# Redesigning an antibody against Gar1

The target is Gar1, an H/ACA RNA-protein complex component from Candidatus Methanomassiliicoccus intestinalis.

Target sequence: MKFLGTVSKINYDGKLIVRGSFAPNPRDRIVDNRNKPVGQVGRVFGPVDSPYILVRPNGKGGMLSLIGKQVYIEEVTYNAKGKRRDRRN

Starting antibody Fv, numbered sequentially along each chain: VH: EVQLVQSGAEVKKPGESLKISCKGSGYNFANSQVGWVRQMPGKGLEWMGVIYVAQSVTRYSPSFQGQVTISADKSISTAYLQWSSLKASDTAMYYCARELLHLDDDDFYVALDVWGKGTTVTVSS VL: QSVLTQPPSASGTPGQRVTISCSGSSSNIGINSVYWYQQLPGTAPKLFIYRNNQRASGVPDRFSGSKSGTSASLAISGLRSEDEADYYCAAEDDSSFSDVFGTGTKVTVL

This is the structural model for those sequences.
Amino acid sequence: MKFLGTVSKINYDGKLIVRGSFAPNPRDRIVDNRNKPVGQVGRVFGPVDSPYILVRPNGKGGMLSLIGKQVYIEEVTYNAKGKRRDRRN
Amino acid sequence: EVQLVQSGAEVKKPGESLKISCKGSGYNFANSQVGWVRQMPGKGLEWMGVIYVAQSVTRYSPSFQGQVTISADKSISTAYLQWSSLKASDTAMYYCARELLHLDDDDFYVALDVWGKGTTVTVSS
Amino acid sequence: QSVLTQPPSASGTPGQRVTISCSGSSSNIGINSVYWYQQLPGTAPKLFIYRNNQRASGVPDRFSGSKSGTSASLAISGLRSEDEADYYCAAEDDSSFSDVFGTGTKVTVL
Repeated sequence: MKFLGTVSKINYDGKLIVRGSFAPNPRDRIVDNRNKPVGQVGRVFGPVDSPYILVRPNGKGGMLSLIGKQVYIEEVTYNAKGKRRDRRN
Repeated sequence: EVQLVQSGAEVKKPGESLKISCKGSGYNFANSQVGWVRQMPGKGLEWMGVIYVAQSVTRYSPSFQGQVTISADKSISTAYLQWSSLKASDTAMYYCARELLHLDDDDFYVALDVWGKGTTVTVSS
Repeated sequence: QSVLTQPPSASGTPGQRVTISCSGSSSNIGINSVYWYQQLPGTAPKLFIYRNNQRASGVPDRFSGSKSGTSASLAISGLRSEDEADYYCAAEDDSSFSDVFGTGTKVTVL
């Protein structure tokens, strides 16, 4: 789990706006500090060092409670052969 | 004045490669997003994909994933659309457009606010 | 597989009101803002409406947009001959992580 940034606001369409420390990949999954799902990366734009990141929330209620919270990229686990293995942990 | 200037018309044969360009001026290109839109003769608009120039991150429509490459060179304020092997079905008008980022009290949204004039690509078989 | 569906044509006489529908789904219009583009014959599209109902700079106030549920509408009041063009709705589609355009509507001024 890699630190991404802080949720700064919620836009008109109900997307989370994260001010990040780096640019994640589109569709990256976002979690909180307890590894609970928050959402998925949609668009990334703005400055290289401090991008704006639009996150599609998982539909969980309480989106206002996410403002000010730190969020993280959920890391993909690879096996020894470099194959993507979600189930192998 | 904010402008996107596209490269000139292209006439190609099937199997040839092609790279067309879109040069931005009058704004901070390096921190911008450039979208590409196809319009086949007599048809509607099709969103192909976007590049987030600062991050060098691309996002493709499922219909165009693996079919084209979108890239940019921020040192010369230019985005590119390229094919490794053209097909006759690639005959179309290709537009580039700037994605507008607008921040206000309650909103953060994206639109294609400035468009190039388009590049006609003709692939004769 | 989401496509925004528009009527292929709409027409009116000068001064009339014309509306253009745009039908989408819960994965696009239902949860995302709608945009409208005007394309005059032989020219690039131009942004006319953003964020469902906001006019872009320089767009006359006779153009208005609205959204309800999974559908959107563009209205042209006081129709003028210069409004004869193709009109496209657009929205982000969350299921495909891409933008989608409507099928387009040709407006004819009679």

All structures and binding outcomes here are computational predictions, and none has been measured.

## Round 1: heavy tyrosine 52 to lysine, light phenylalanine 97 to tryptophan

If these changes are made, the antibody is predicted to bind far worse than the starting design, our first template. Heavy Tyr52 in CDR-H2 lies against target Arg43, Val44 and Phe45, hydrogen-bonding to the arginine. Light Phe97 in CDR-L3 rests on target Arg27, Gln40 and Arg56. The variant cannot be placed reliably, so charge repulsion from lysine and crowding from tryptophan are only guesses.

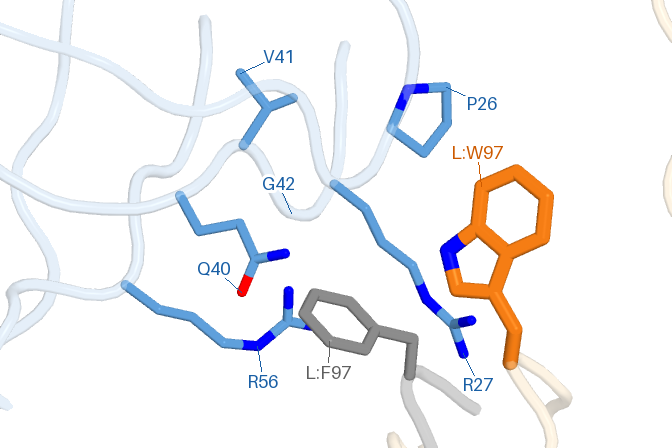
Light phenylalanine 97 to tryptophan near target Arg27, Gln40 and Arg56, with the old side chain gray, the new one orange and target residues blue. Here and below, any dashes link polar atoms that lie close in one sampled model; the text counts only contacts that most of the models share.

## Round 2: light aspartate 99 to serine

Predicted binding, given this change, drops sharply. Light Asp99 in CDR-L3 forms a salt bridge with target Arg43, which neutral serine cannot do. No dependable pose emerges, suggesting that this template leans on the charge pair.

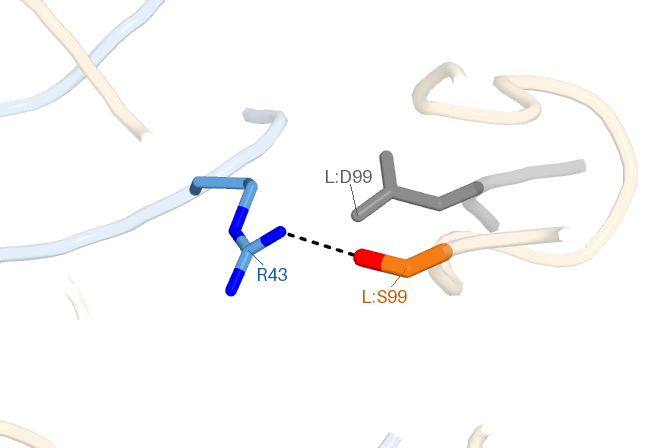
Light aspartate 99 to serine beside target Arg43.

## Round 3: heavy alanine 30 to threonine, heavy leucine 101 to phenylalanine, light isoleucine 31 to alanine

The expected effect on affinity is beneficial, and this variant becomes the template. Light residue 31 in CDR-L1 goes from grazing the target to making a backbone hydrogen bond with its Lys15. Heavy residue 101 in CDR-H3 loses its hold on target Phe45, and heavy residue 30 makes no lasting contact either way.

Nearby, heavy Asn31 and Gln33 gain hydrogen bonds to the target backbone at Gly46 and Val44, while heavy Tyr52 and Gln55 each lose one. The gain may come from resettled loops, but no single change can be credited.

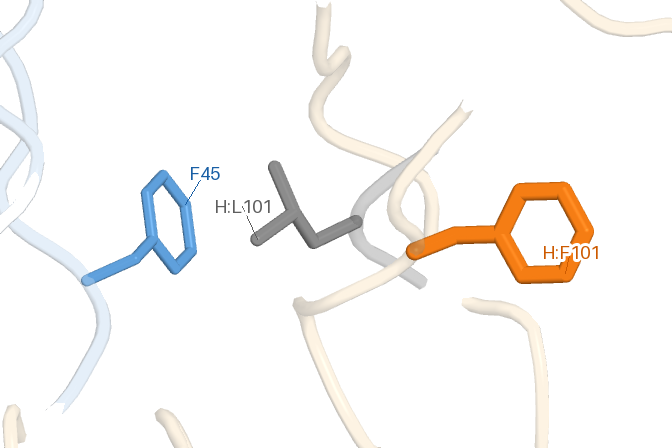
Heavy leucine 101 to phenylalanine near target Phe45.

## Round 4: heavy arginine 59 to glutamine, heavy glutamate 99 to arginine, heavy aspartate 107 to glutamate

Against the template, this variant is predicted to bind more weakly. Heavy Gln59 in CDR-H2 removes a positive charge near target Arg43 and touches target Pro26. Heavy Arg99 in CDR-H3, however, replaces a salt bridge to Arg43 with a like-charge encounter. That reversal plausibly outweighs the new hydrogen bond from heavy Glu107 to the backbone of target Tyr12.

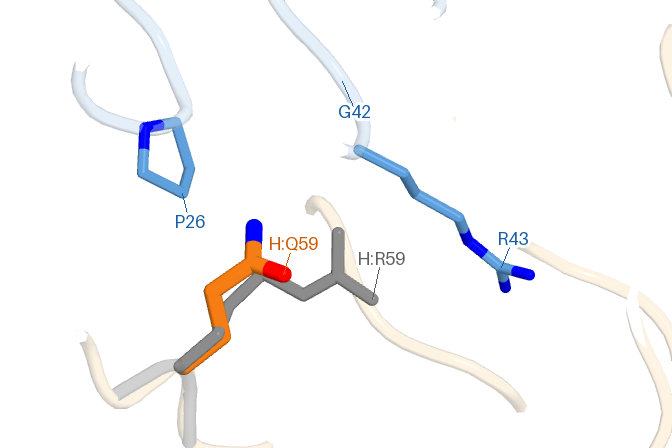
Heavy arginine 59 to glutamine near target Pro26, Gly42 and Arg43.

## Round 5: heavy arginine 59 to leucine, heavy aspartate 107 to glutamate, light aspartate 94 to asparagine

These changes presumably make the antibody inferior to the template in modelled binding. Heavy Leu59 trades target Arg43 for Pro26, and heavy Glu107 only brushes target Tyr12. In CDR-L3, light Asn94 keeps a backbone hydrogen bond to target Arg56 but forfeits the aspartate's salt bridges to Lys15 and Arg56. The lost charge is a likely cost, although both heavy positions also changed in round 4's weaker variant.

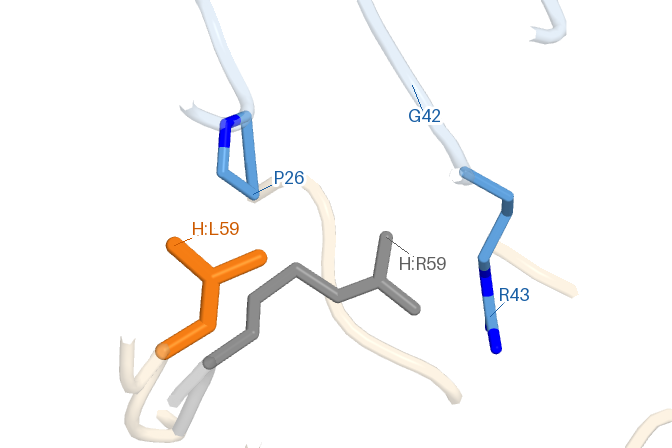
Heavy arginine 59 to leucine near target Pro26, Gly42 and Arg43.

## Round 6: heavy tyrosine 52 to phenylalanine

In silico, this change should lower affinity. Heavy Tyr52 lies against target Val44 and Phe45 and hydrogen-bonds to the backbone of Gly46. Phenylalanine loses that bond and sits against target Arg43 and Val44 instead. The side chains differ only by a hydroxyl, so that group probably helps position the ring.

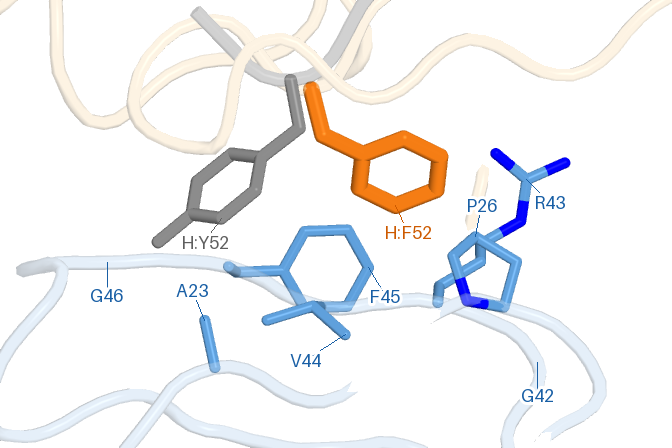
Heavy tyrosine 52 to phenylalanine beside target Arg43, Val44, Phe45 and Gly46.

## Round 7: heavy glutamine 33 to asparagine, heavy phenylalanine 108 to aspartate

With both changes made, the antibody is predicted to bind better, giving a new template. Heavy Asn33 in CDR-H1 preserves the glutamine's contacts with target Val44 and Phe45. In CDR-H3, heavy Phe108 had covered a hydrophobic patch of target Ile17, Phe45, Tyr52 and Leu54. Aspartate instead reaches a polar region, forming a salt bridge with target Lys9, touching Asn11 and hydrogen-bonding to the Tyr12 backbone.

Heavy Phe101 now covers the vacated patch. The loop thus appears to add polar contacts while keeping the hydrophobic surface buried, though neither change is tested alone.

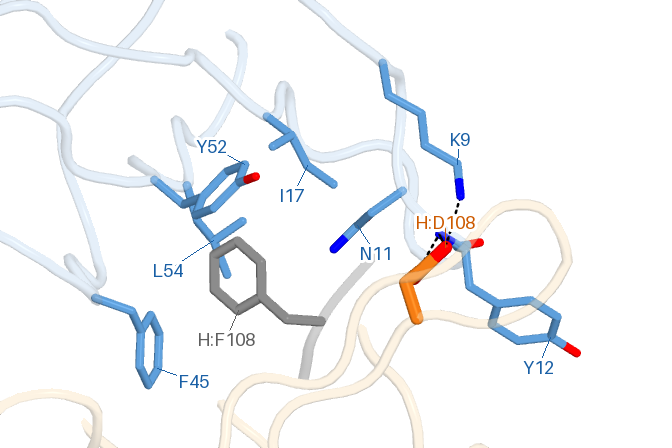
Heavy phenylalanine 108 to aspartate among target Lys9, Asn11, Tyr12, Ile17 and Phe45.

## Round 8: heavy phenylalanine 101 to histidine, light asparagine 52 to alanine, light aspartate 99 to arginine

Computed binding, given these changes, falls steeply. The more polar heavy His101 leaves target Ile17, Tyr52 and Leu54, touching Phe45 and Arg43 instead. Light Arg99 loses the salt bridge to target Arg43, while light Ala52 in CDR-L2 gives up only a faint touch on target Tyr12. Uncovering the patch and reversing the charge could both contribute.

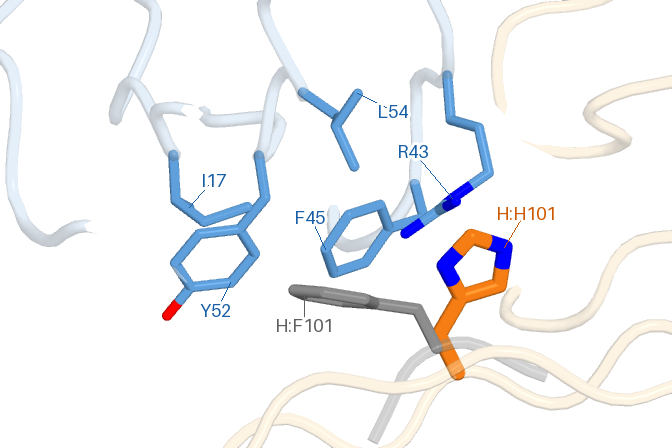
Heavy phenylalanine 101 to histidine near target Ile17, Arg43, Phe45, Tyr52 and Leu54.

## Round 9: heavy asparagine 31 to aspartate, heavy aspartate 108 to asparagine, light aspartate 99 to serine

The predicted effect on affinity is strongly detrimental. Heavy Asn108 hydrogen-bonds to target Asn11 but loses the links to Lys9 and Tyr12. Light Ser99 only skims target Arg43, and heavy Asp31 in CDR-H1 loses marginal contacts. Two salt bridges vanish together, which may explain the decline, but their shares cannot be separated.

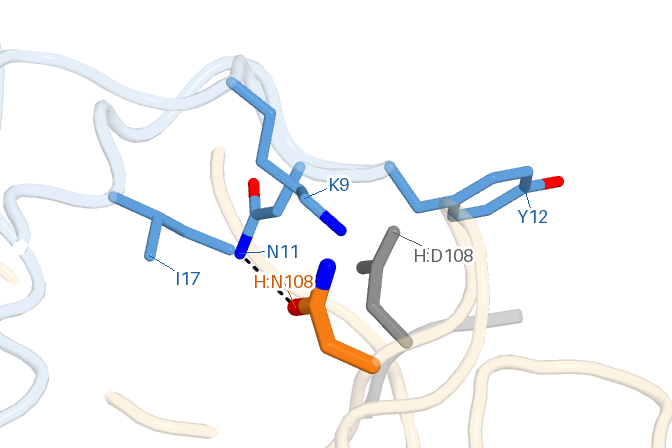
Heavy aspartate 108 to asparagine near target Lys9, Asn11, Tyr12 and Ile17.

## Round 10: heavy glutamate 99 to tryptophan, light aspartate 94 to threonine, light phenylalanine 97 to leucine

Compared with the template, this variant is expected to bind far more weakly. The changes remove the acids paired with target Arg43 and Lys15, along with the ring resting on target Arg27 and Arg56. Losing that much complementarity to a basic surface is a plausible cause, but the pose is too uncertain to reveal new contacts.

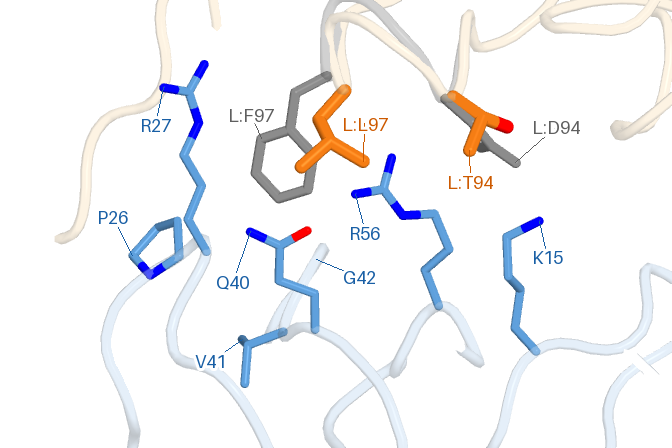
Light phenylalanine 97 to leucine and aspartate 94 to threonine, overlaid on the earlier pose near target Lys15, Arg27 and Arg56.

## Round 11: heavy valine 57 to alanine, heavy phenylalanine 101 to tyrosine, light serine 33 to tyrosine

In modelled binding, these changes leave the antibody far inferior to the template. Heavy Val57 in CDR-H2 touches target Pro26, heavy Phe101 covers the hydrophobic patch, and light Ser33 in CDR-L1 hydrogen-bonds to target Asp13. Alanine might leave a gap, and either tyrosine might crowd its site. Without a trustworthy pose, the cause stays open.

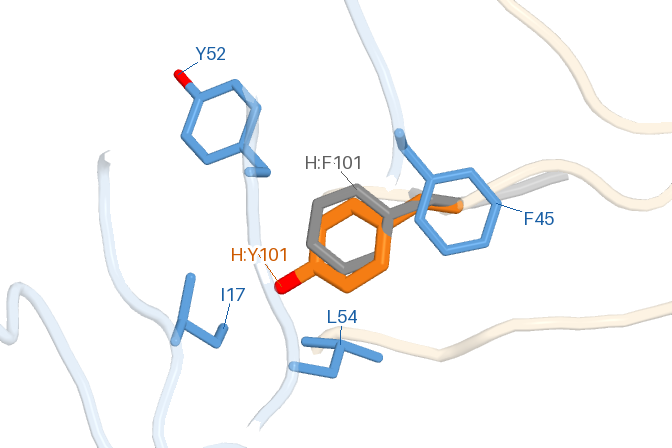
Heavy phenylalanine 101 to tyrosine, overlaid on the earlier pose near target Ile17, Phe45, Tyr52 and Leu54.

## Round 12: heavy tyrosine 52 to phenylalanine, heavy glutamate 99 to tryptophan

In silico, this pair should lower affinity greatly. Heavy Phe52 touches target Val44 but lacks the tyrosine's hydrogen bond, which in this template goes to the target Gly42 backbone. Heavy Trp99 lies against target Arg43 and Phe45 without the glutamate's salt bridge. Nonpolar contact seems a poor substitute for these polar links.

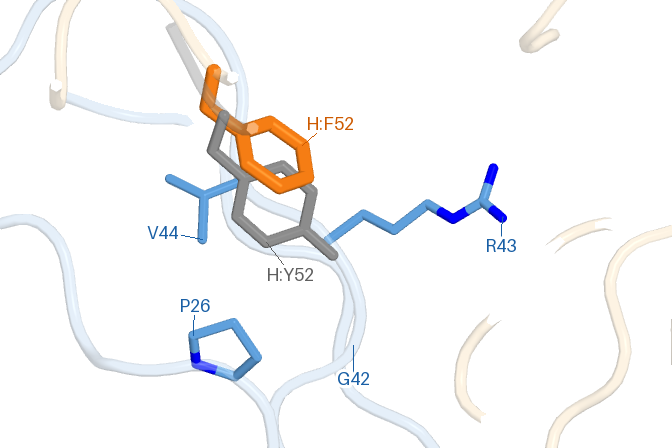
Heavy tyrosine 52 to phenylalanine near target Pro26, Gly42, Arg43 and Val44.

## Round 13: heavy leucine 100 to glycine, heavy phenylalanine 101 to leucine, heavy aspartate 105 to proline

If these CDR-H3 changes are made, the antibody is predicted to bind about equally well, so the template stays. Heavy Leu101 loses target Ile17 but still covers Phe45, Tyr52 and Leu54, suggesting that hydrophobicity matters more here than aromaticity. Heavy residues 100 and 105 had little contact to lose, although neighboring Asp104 drops a backbone hydrogen bond to target Lys9.

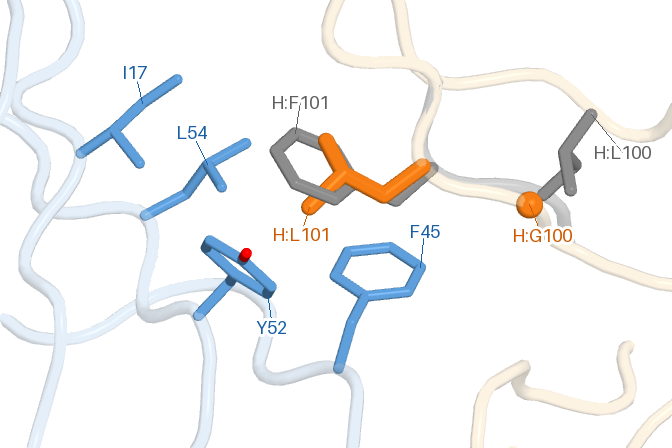
Heavy phenylalanine 101 to leucine and leucine 100 to glycine near target Ile17, Phe45, Tyr52 and Leu54.

## Round 14: light aspartate 94 to glutamine

Predicted binding, given this change, drops sharply. Light Asp94 forms a salt bridge with target Lys15 and a backbone hydrogen bond with target Arg56. Glutamine is longer and neutral, and the variant finds no convincing pose. Together with the asparagine and threonine variants, this lone change suggests that the site needs a negative charge.

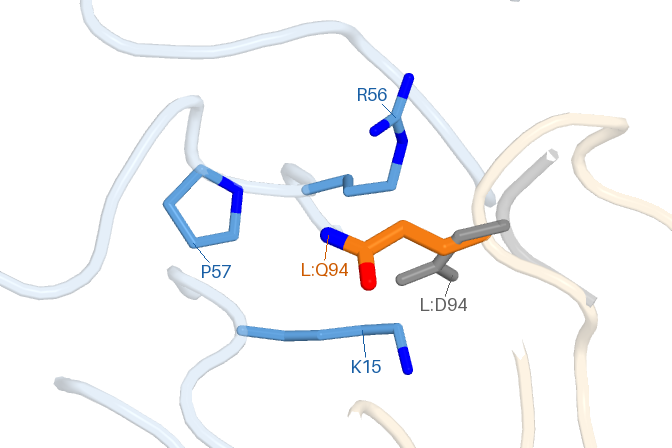
Light aspartate 94 to glutamine near target Lys15, Arg56 and Pro57.

## Round 15: heavy valine 53 to proline

The computed effect on affinity is beneficial, and the variant becomes the template. Neither residue at this CDR-H2 position holds a contact with the target. Neighboring heavy Tyr52, however, gains contacts with target Ala23 and Phe45 and a hydrogen bond to the Gly46 backbone. Proline restricts backbone rotation, so it may hold the loop in a shape that presents the tyrosine better.

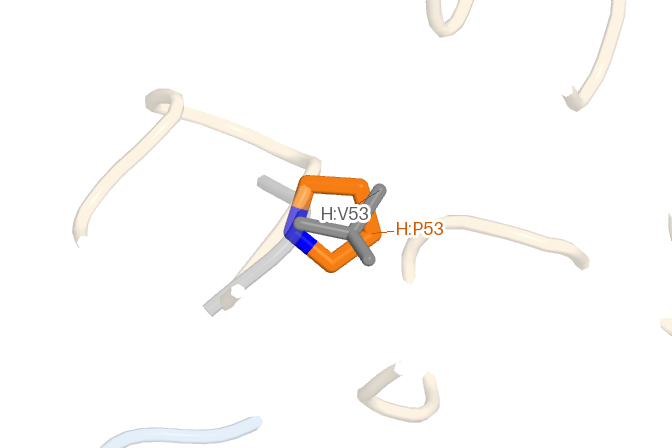
Heavy valine 53 to proline, with no target residue close enough to draw.

## Round 16: light asparagine 52 to serine, light aspartate 99 to serine

This variant and the template are predicted to bind about the same, and the template is kept. Light Ser52 loses a slight touch on target Tyr12, and light Ser99 loses the salt bridge to target Arg43. Meanwhile, heavy Ala54 meets target Val48, and heavy Gln55 gains hydrogen bonds to the target backbone at Ala23 and Val48. These may compensate. The contrast with round 2 suggests that this salt bridge's value depends on the surrounding design.

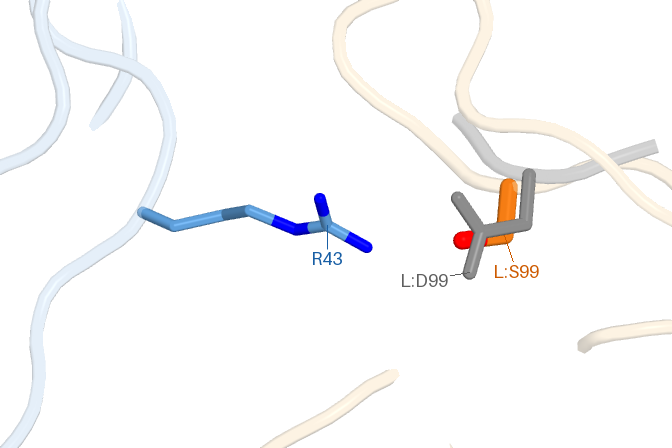
Light aspartate 99 to serine beside target Arg43.

## Round 17: heavy asparagine 33 to leucine, heavy alanine 54 to methionine, light serine 33 to tyrosine

These changes presumably put the antibody far below the template in computed binding. Leucine cannot supply heavy Asn33's side-chain hydrogen bond to the target Val44 backbone. Methionine adds bulk near target Gly46 and Val48, as tyrosine does at target Asp13. No reliable pose is available to distinguish these possibilities, though light Tyr33 also appeared in round 11.

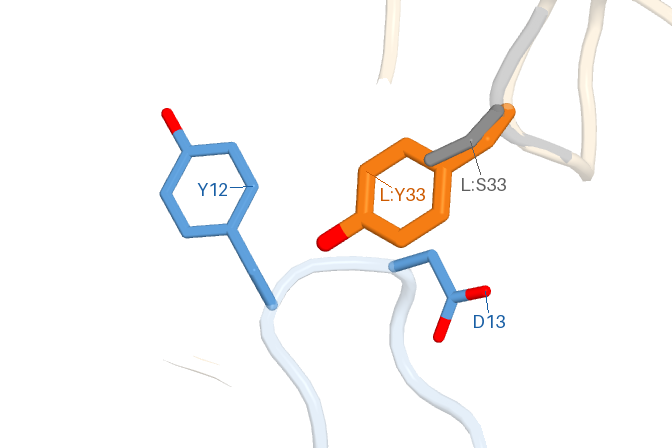
Light serine 33 to tyrosine near target Tyr12 and Asp13.

## Round 18: heavy aspartate 108 to alanine, light serine 33 to glutamate, light aspartate 99 to glutamate

In silico, these changes should reduce affinity substantially. Light Glu33 replaces hydrogen bonds to target Asp13 with a like-charge encounter. Heavy Ala108 makes a backbone hydrogen bond to target Asn11 but loses Tyr12. Light Glu99 keeps the salt bridge to target Arg43, making it the least likely cause. Light Asp94 also loses its pairing with target Lys15.

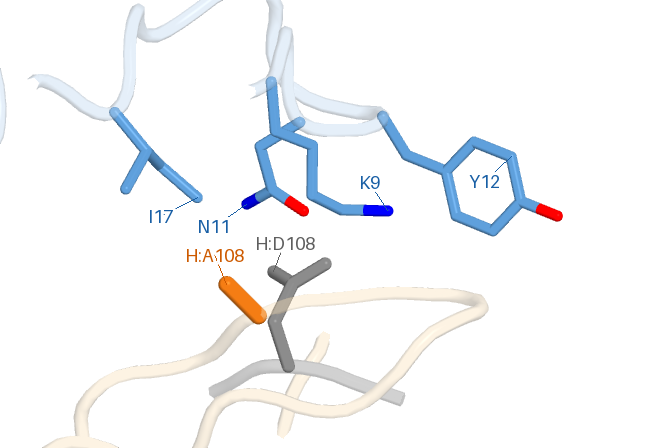
Heavy aspartate 108 to alanine near target Lys9, Asn11, Tyr12 and Ile17.

## The resulting design

The best design is the template from round 15, predicted to bind far better than the start, with a confidently modelled interface. It carries heavy Thr30, Asn33, Pro53, Phe101 and Asp108, plus light Ala31.

Its sequence: VH: EVQLVQSGAEVKKPGESLKISCKGSGYNFTNSNVGWVRQMPGKGLEWMGVIYPAQSVTRYSPSFQGQVTISADKSISTAYLQWSSLKASDTAMYYCARELFHLDDDDDYVALDVWGKGTTVTVSS VL: QSVLTQPPSASGTPGQRVTISCSGSSSNIGANSVYWYQQLPGTAPKLFIYRNNQRASGVPDRFSGSKSGTSASLAISGLRSEDEADYYCAAEDDSSFSDVFGTGTKVTVL

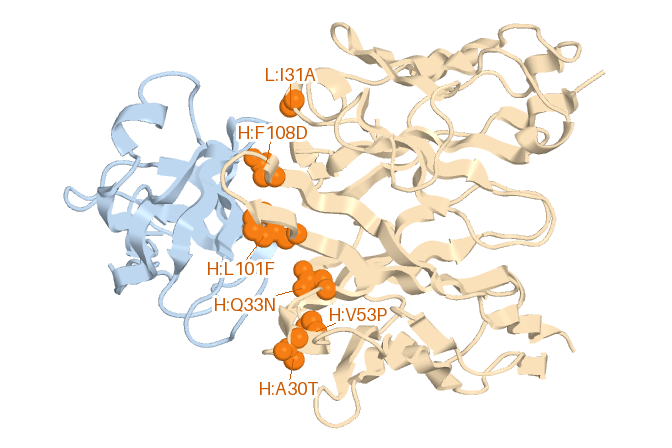
The final complex, with the target pale blue, the antibody pale orange and side chains that differ from the start as orange spheres.

## What Gar1 wants from a binder

The predictions favor acids facing the target's basic residues: light Asp94 at Lys15 and Arg56, and heavy Glu99 with light Glu92 and Asp99 at Arg43. Light Asp99 appears dispensable in some settings.

They favor hydrophobic cover from heavy residue 101, phenylalanine or perhaps leucine, over target Ile17, Phe45, Tyr52 and Leu54, with light Phe97 against target Arg27, Gln40 and Arg56. They also favor hydrogen bonds to the target backbone, from heavy Asn33 to Val44, heavy Asp108 to Tyr12, and heavy Tyr52, supported by Pro53, to Gly46. A small polar residue such as light Ser33 suits target Asp13.

The clearest things to avoid are neutralizing light Asp94 and removing heavy Tyr52's hydroxyl. On evidence from combined changes, the predictions also disfavor new positive charges near target Arg43, acids or bulky rings facing target Asp13, and more polar residues on the hydrophobic patch.